# Mutating a minibinder against a psyllid thioredoxin-like protein

The target is thioredoxin domain-containing protein 12-like, from Psyllidae.

Target sequence: MFYRNVLAAVCVLCVVSCQGDLSRGFGGHINWKSLDAGLQAAKTSGKPLMVLIHKSYCAACHELSPKFAASPEIAELAPKFEMVNISDDEEPQDPKYAPDGDYVPRILYFGPQGEPKSQVFNAKSPQVYRHYYYDVPSIVQAMKSALN

Starting binder: NKRIKIIIFILKKIYKKLMKMAKKKGLSKEEMEFIRGIFLAEFDNMMNKILNSKDENELTPKDKEEMREIERKMRRYVREIIEEKREEQ

Modelled complex:
């Protein structure tokens, strides 16, 4: 009994170490997944996806990540989504992940079957840069909108 | 590289024009910071694309089109902020 619990804990640590730090500064307390894992998890859980796309060279991304990671509101909302972290060459070619351009950071929302939630966008930029976020309140507003 | 220097010069000119327009229209410090963030995102993205290019030494038609699109989108974004402020009265 106790032996199984110790092995499970070790296996979880091994999986995290082997996959690297998927949080990439956006909060290690969030259960970040790759795109493929997130899509599969969403089908099983029935949760929507929140897909974060960023680049290692991106100054705006580095300015956002500590604010994102420190937000108690984002931490409270994150378990209601399959949270996907996509960086650099992990970005897919499918245009639904760049609906209004390939700028970074982008935050996009999808239903459990991978269908885009195009009605969810940053209210501060409704016509262009619709999925660019720089502030936590706008991210929280969009996360709440995606749950409706 | 001459191509890279010209692109940086043009992008900086675009930025200066956008910030001048934003300041003239009375955008707040926070709103101007948001515009700066988007410009940095576009600048970094374009620099990454160019640095992954081969031995291009001259400004290409694709470079010009991309910079025009950046300026067009960002000017539209600044106008969007200005119109939102009018509606808040």
């Amino acid at each position: 009994m106790f032996y199984r619990n110790v092995l499970a804990a070790v296996c979880v640590l091994c999986v995290v170490s082997c996959q690297g730090d998927l949080s990439r500064g956006f909060g290690g307390h969030i259960n970040w997944k790759s795109l493929d894992a997130g899509l599969q998890a969403a089908k099983t859980s029935g949760k929507p996806l929140m897909v974060l796309i960023h680049k290692s060279y991106c100054a705006a991304c580095h300015e956002l990540s500590p604010k994102f990671a420190a937000s108690p509101e984002i931490a409270e909302l994150a378990p209601k989504f399959e949270m996907v972290n996509i960086s650099d060459d992990e970005e897919p070619q499918d245009p639904k992940y760049a609906p209004d351009g390939d700028y970074v950071p982008r935050i996009l929302y999808f239903g459990p079957q991978g269908e885009p939630k195009s009605q969810v966008f940053n209210a501060k930029s409704p016509q262009v840069y619709r999925h660019y976020y720089y502030d936590v309140p706008s991210i929280v507003q969009a996360m709440k909108s995606a749950l409706n | 590289n001459k191509r890279i220097k010209i692109i940086i010069f043009i992008l900086k000119k675009i930025y200066k024009k956008l910030m001048k327009m934003a300041k003239k229209k009375g955008l707040s410090k926070e709103e101007m910071e948001f515009i700066r963030g988007i410009f940095l995102a576009e600048f970094d993205n374009m620099m990454n694309k160019i640095l992954n290019s081969k031995d291009e030494n001259e400004l290409t038609p694709k470079d010009k089109e991309e910079m025009r699109e950046i300026e067009r989108k960002m000017r539209r974004y600044v106008r969007e902020i200005i119109e939102e402020k009018r509606e808040e009265q």

Every structure here is predicted, and every binding outcome is computed from those structures rather than measured.

## 1. N45Q and R76D

What happens to binding when the binder carries N45Q and R76D? It probably deteriorates. In the starting binder, N45 on helix 2 hydrogen-bonds to target D102, and R76 on helix 3 to target Q127. The candidate has no reliable pose, and neither mutation can be blamed alone.

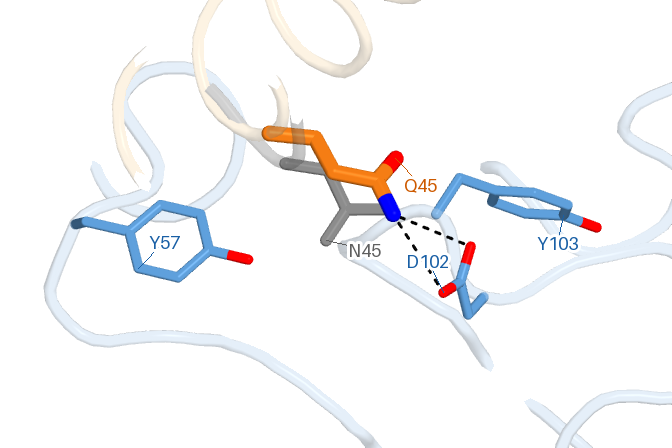
N45Q beside target Y57, D102 and Y103, with the old side chain gray, the new one orange and the target's residues blue. Here and below, any dashes link polar atoms that lie close in one sampled model; the text follows the consensus of the predictions, so the two can differ.

## 2. E84R

Should we keep E84R, cut it, or call it even? Keep it: predicted binding improves, making this the running best. On helix 3, E84 only grazes target A123 and K124, whereas arginine hydrogen-bonds to the K124 backbone, plausibly anchoring this end of the helix. Binder N45 also gains a bond to the backbone of target D102.

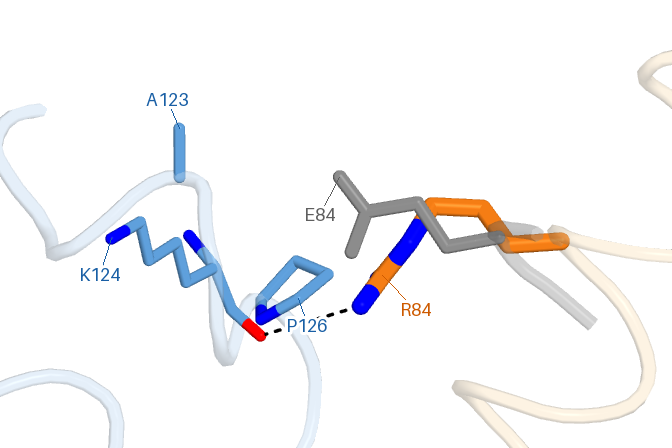
E84R beside target A123, K124 and P126.

## 3. N45K

Is N45K predicted to strengthen or weaken binding? To weaken it. Lysine forms a salt bridge with target D102 but gives up asparagine's hydrogen bonds to target Y57 and the D102 backbone. Binder K49 also loses its own bridge to D102, so the new charge seems merely to displace an existing one.

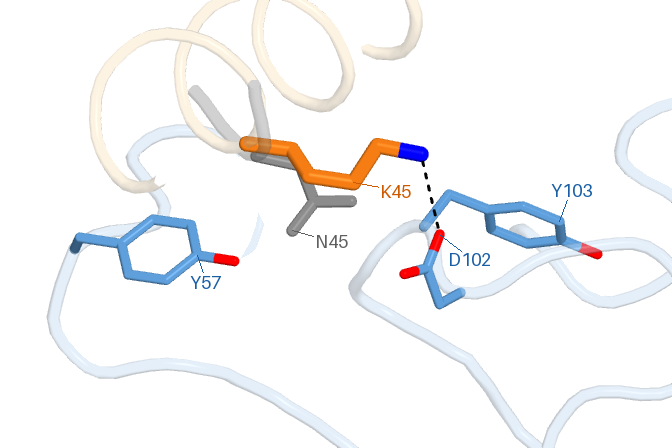
N45K beside target Y57, D102 and Y103.

## 4. F34N

Does F34N raise, lower or preserve binding? It roughly preserves predicted binding, and the running best stands. On helix 2, F34 rests against target Y132 and Y134, while asparagine keeps only Y134. Binder E30 also loses a salt bridge to target K124, suggesting that neither ring nor bridge is essential.

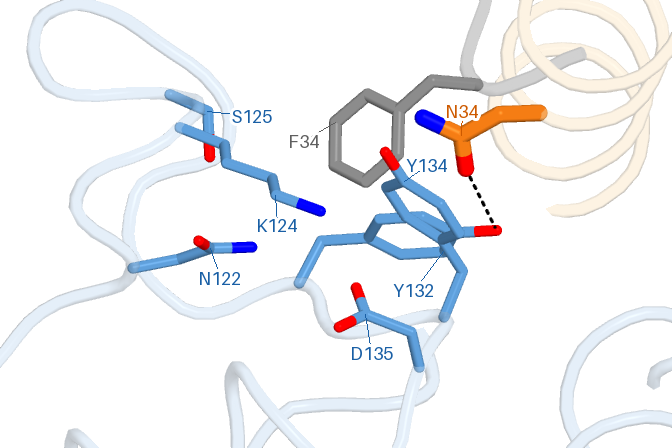
F34N near target K124, Y132 and Y134.

## 5. E42R and R84K

How does binding respond to E42R with R84K? It probably deteriorates sharply. On helix 2, E42 hydrogen-bonds to target Y129, while binder R84 holds the backbone of target K124. Reversing one charge and shortening the other side chain could disturb both, but the candidate cannot be placed with confidence.

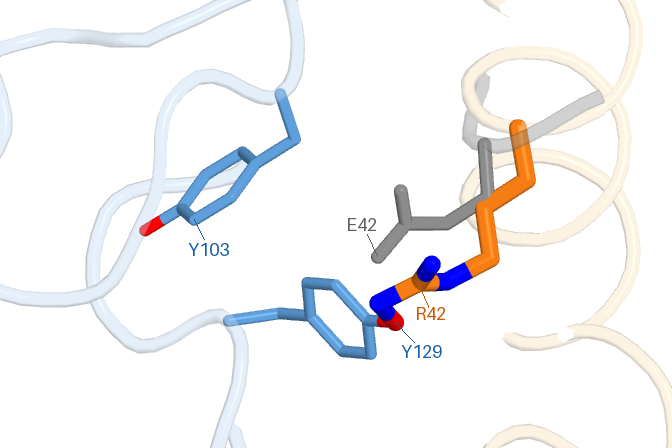
E42R beside target Y103 and Y129.

## 6. L40E, Y77H and E80Q

What's the call on L40E, Y77H and E80Q together? Cut them: predicted binding is far worse. In the running best, L40 on helix 2 skims target E63, and Y77 and E80 on helix 3 cover the target's S125–V128 loop. No dependable pose emerges, so repulsion from E63 and poorer loop packing are only possibilities.

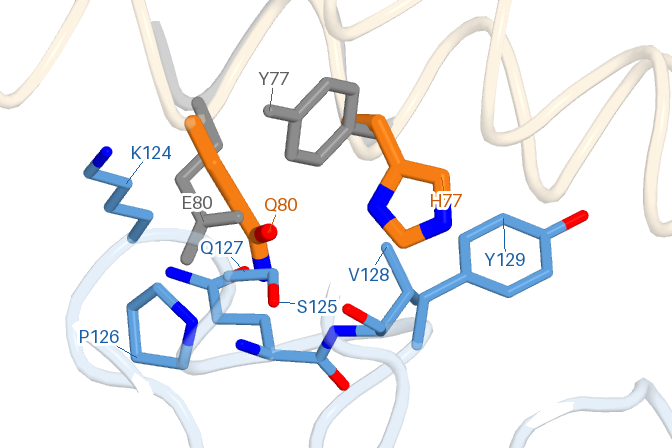
Y77H and E80Q overlaid on the earlier pose, along target K124 through Y129.

## 7. I70L and E80R

Should I70L with E80R strengthen or weaken binding? The pair is predicted to weaken it greatly. On helix 3, I70 hardly reaches target Y129, while E80 lies against target P126 and Q127 and bonds to the latter's backbone. Arginine may suit that loop poorly, though the pose is uncertain and I70L could contribute.

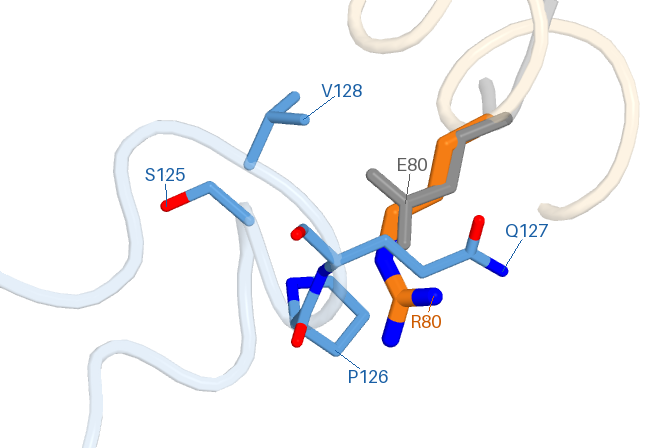
E80R overlaid on the earlier pose, along target S125 through V128.

## 8. A41L

Does A41L raise binding, lower it or leave it alone? It lowers predicted binding steeply. On helix 2, A41 lightly touches target A60, V104 and Y132. Leucine yields no convincing complex, suggesting that the helix sits too close here to fit a larger side chain.

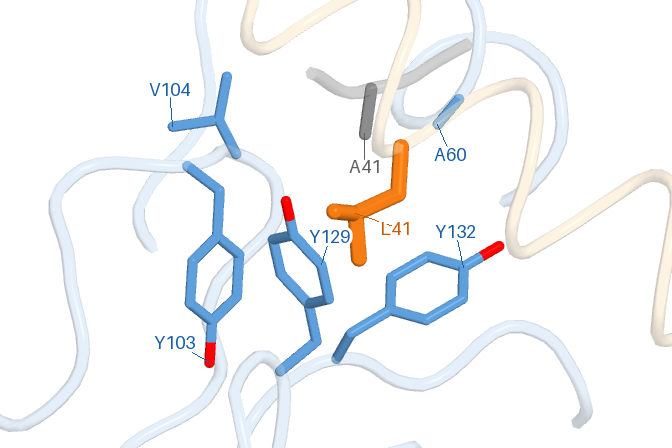
A41L among target A60, V104 and Y132.

## 9. K73M

What does K73M do to binding? Binding probably gets much worse. On helix 3, K73 lies against target V128 and Y129 and hydrogen-bonds to the backbone of target D100. Methionine is similarly long but gives no trustworthy pose, so lysine's charged tip likely matters.

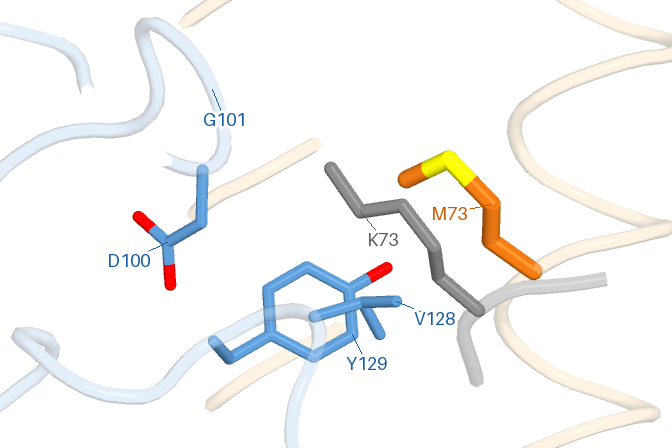
K73M beside target D100, V128 and Y129.

## 10. F34W, I38A and L40F

Are F34W, I38A and L40F worth keeping? No, modelled binding worsens. On helix 2, W34 trades target Y132 for K124, A38 keeps target Y129 but loses Y132, and F40 finds no lasting partner. Uncovering Y132 may be the cost, although binder N45 also loses its bond to the backbone of target D102.

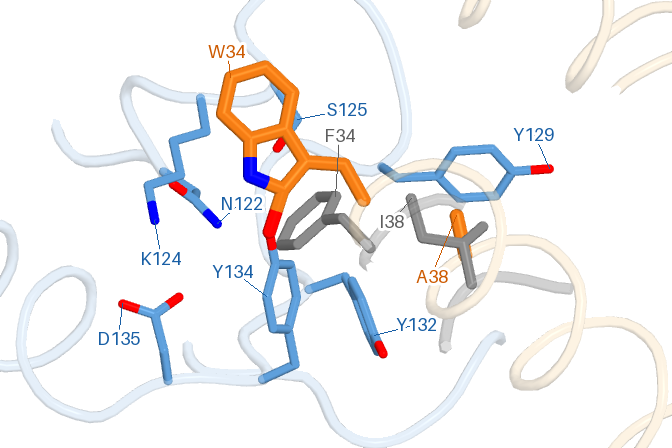
F34W and I38A near target K124, Y129, Y132 and Y134.

## 11. E33V, I38V and Y77W

Is a candidate with E33V, I38V and Y77W expected to bind more strongly or more weakly? More weakly. V33 on helix 2 brushes target E63, V38 retains target Y129 and Y132, and W77 adds a hydrogen bond to target S125 and contact with Y129. Binder R84 gains a backbone bond to target A123, while binder E30 loses its salt bridge. These contacts don't readily explain the decline.

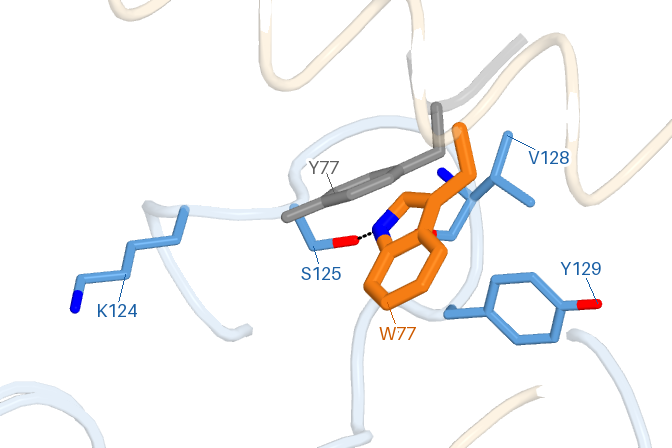
Y77W beside target S125, V128 and Y129.

## 12. I38D

Does I38D move binding up, down or not at all? Far down, by prediction. Isoleucine nestles against target Y129 and Y132, and with aspartate no credible pose remains. Burying a negative charge against those rings is probably costly.

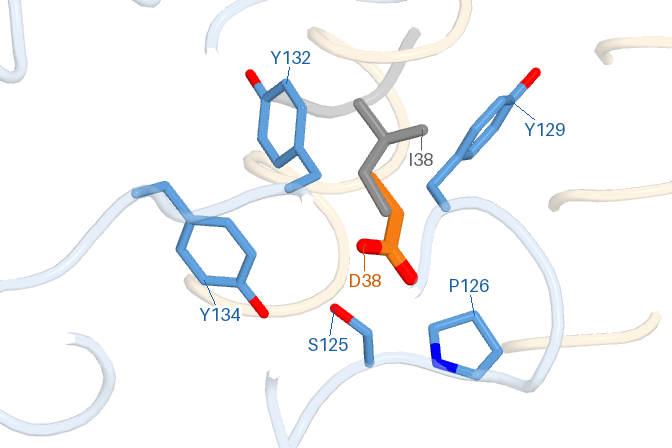
I38D near target Y129, Y132 and Y134.

## 13. N48H and R76N

What happens with N48H and R76N? Binding probably deteriorates. On helix 2, H48 still meets target Y57, while N76 keeps target V128 but lacks arginine's hydrogen bond to Q127. Binder N45 also loses its bond to the backbone of target D102. These losses may outweigh a new bond from the binder's I38 backbone to target Y132.

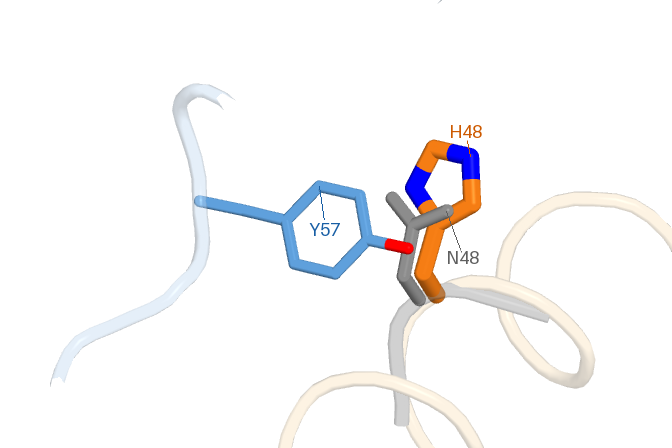
N48H beside target Y57.

## 14. E30D and F34Q

Keep, cut or shrug at E30D with F34Q? Keep: computed binding improves, and both join R84 in the running best. On helix 2, the shorter D30 lets go of target K124. Q34 leaves target Y132 but hydrogen-bonds to Y134 while staying against it. That bond may help, though neither mutation is tested alone.

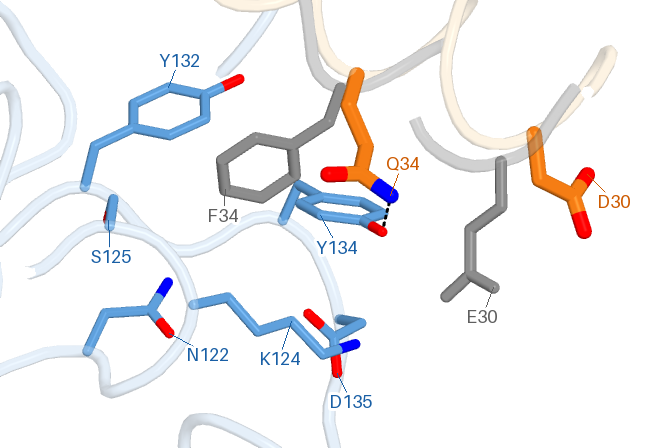
F34Q and E30D near target K124, Y132 and Y134.

## 15. A41M

Is A41M predicted to tighten or loosen binding? To loosen it greatly. Alanine's light contacts with target A60, V104 and Y132 give way to an uncertain pose. Methionine is more flexible than leucine yet also fares badly, again pointing to limited room.

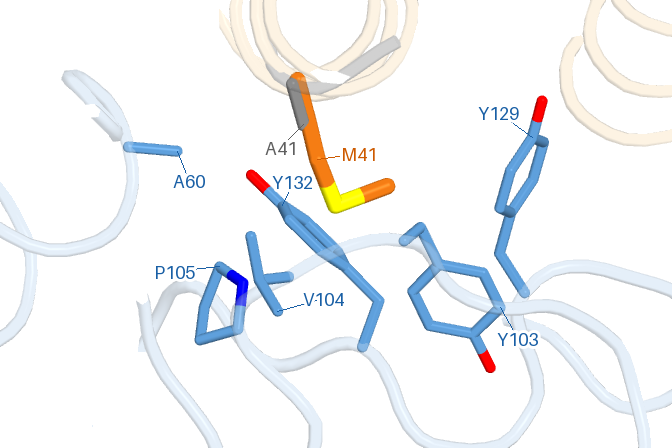
A41M overlaid on the earlier pose, among target A60, V104 and Y132.

## 16. D44Q and K73F

Do D44Q and K73F raise, lower or preserve binding? They lower predicted binding severely. On helix 2, D44 touches target Y57 and bonds to the backbone of target A59, while binder K73 lies along target V128 and Y129. The candidate has no reliable placement. Losing lysine could be enough, given K73M, but D44Q may add harm.

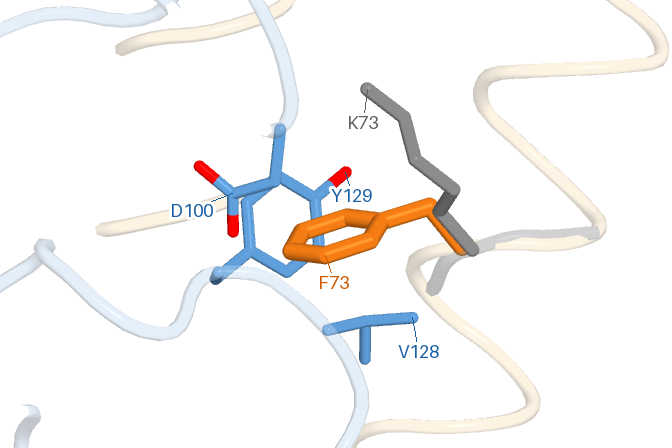
K73F overlaid on the earlier pose, beside target D100, V128 and Y129.

## 17. I38F and A41E

How does binding fare with I38F and A41E? It probably falls a long way. Both original residues sit by target Y132, and the new pair produces no dependable complex. Crowding is a reasonable guess, with glutamate also bringing charge near the target's nonpolar A60 and V104.

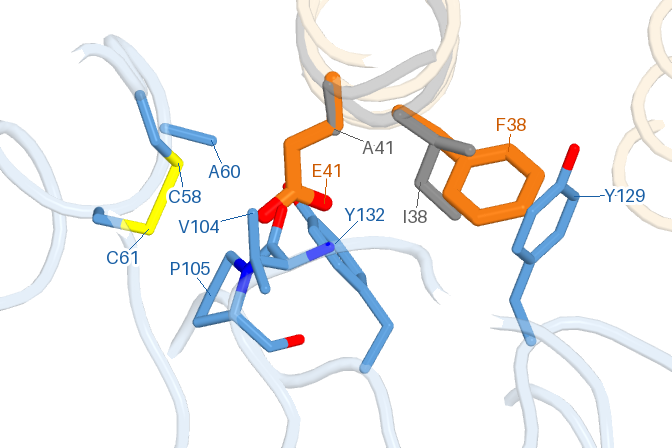
A41E and I38F overlaid on the earlier pose, among target A60, V104, Y129 and Y132.

## 18. I38L, E42V and E80M

What's the verdict on I38L, E42V and E80M? Keep them: predicted binding improves, giving a new running best. L38 retains target Y129 and Y132, and its backbone bonds to Y132. V42 stays against Y129, and M80 spreads across target S125, P126 and Q127. Both glutamates' hydrogen bonds disappear, so nonpolar packing may serve these surfaces better, though no single mutation can take the credit.

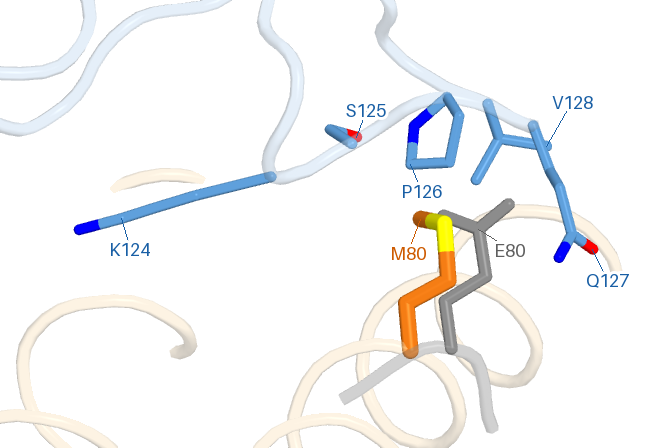
E80M along target K124 through V128.

## The resulting binder

The best design overall carries E30D, F34Q, I38L, E42V, E80M and E84R. It is predicted to bind far better than the start, with a confidently modelled interface.

Final sequence: NKRIKIIIFILKKIYKKLMKMAKKKGLSKDEMEQIRGLFLAVFDNMMNKILNSKDENELTPKDKEEMREIERKMRRYVRMIIERKREEQ

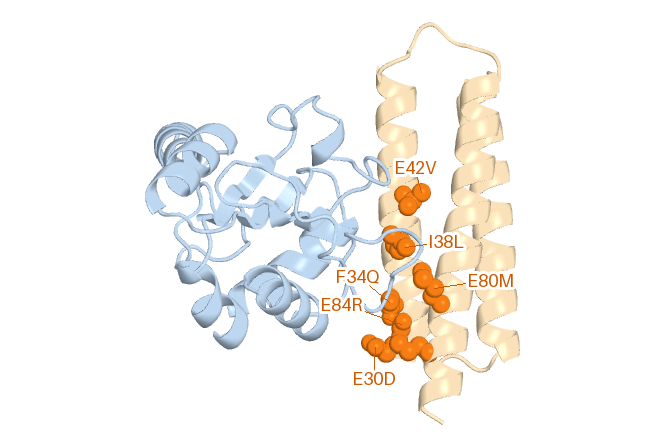
The whole final complex, with the target pale blue, the binder pale orange and side chains that differ from the start as orange spheres.

## What this target wants

The predictions favor aliphatic side chains against the target's S125–Y132 stretch: binder L38, V42 and M74 on Y129, L38 also on Y132, and M80 over P126. Nearby, they favor a small alanine at binder position 41 and lysine at 73, with Y77 resting on target S125.

Polar contacts surround this patch. Binder D44, N45, N48 and K49 engage target Y57, A59 and D102, while binder arginines 36, 76 and 84 reach target E63, Q127 and the K124 backbone, respectively. Binder position 34 accepts an amide beside target Y134.

The clearest things to avoid in the binder, by prediction, are bulk at 41, aspartate at 38, lysine at 45 and losing the lysine at 73. Arginine at 42 or 80 and shorter residues at 76 also look unfavorable, though they appear only alongside other mutations.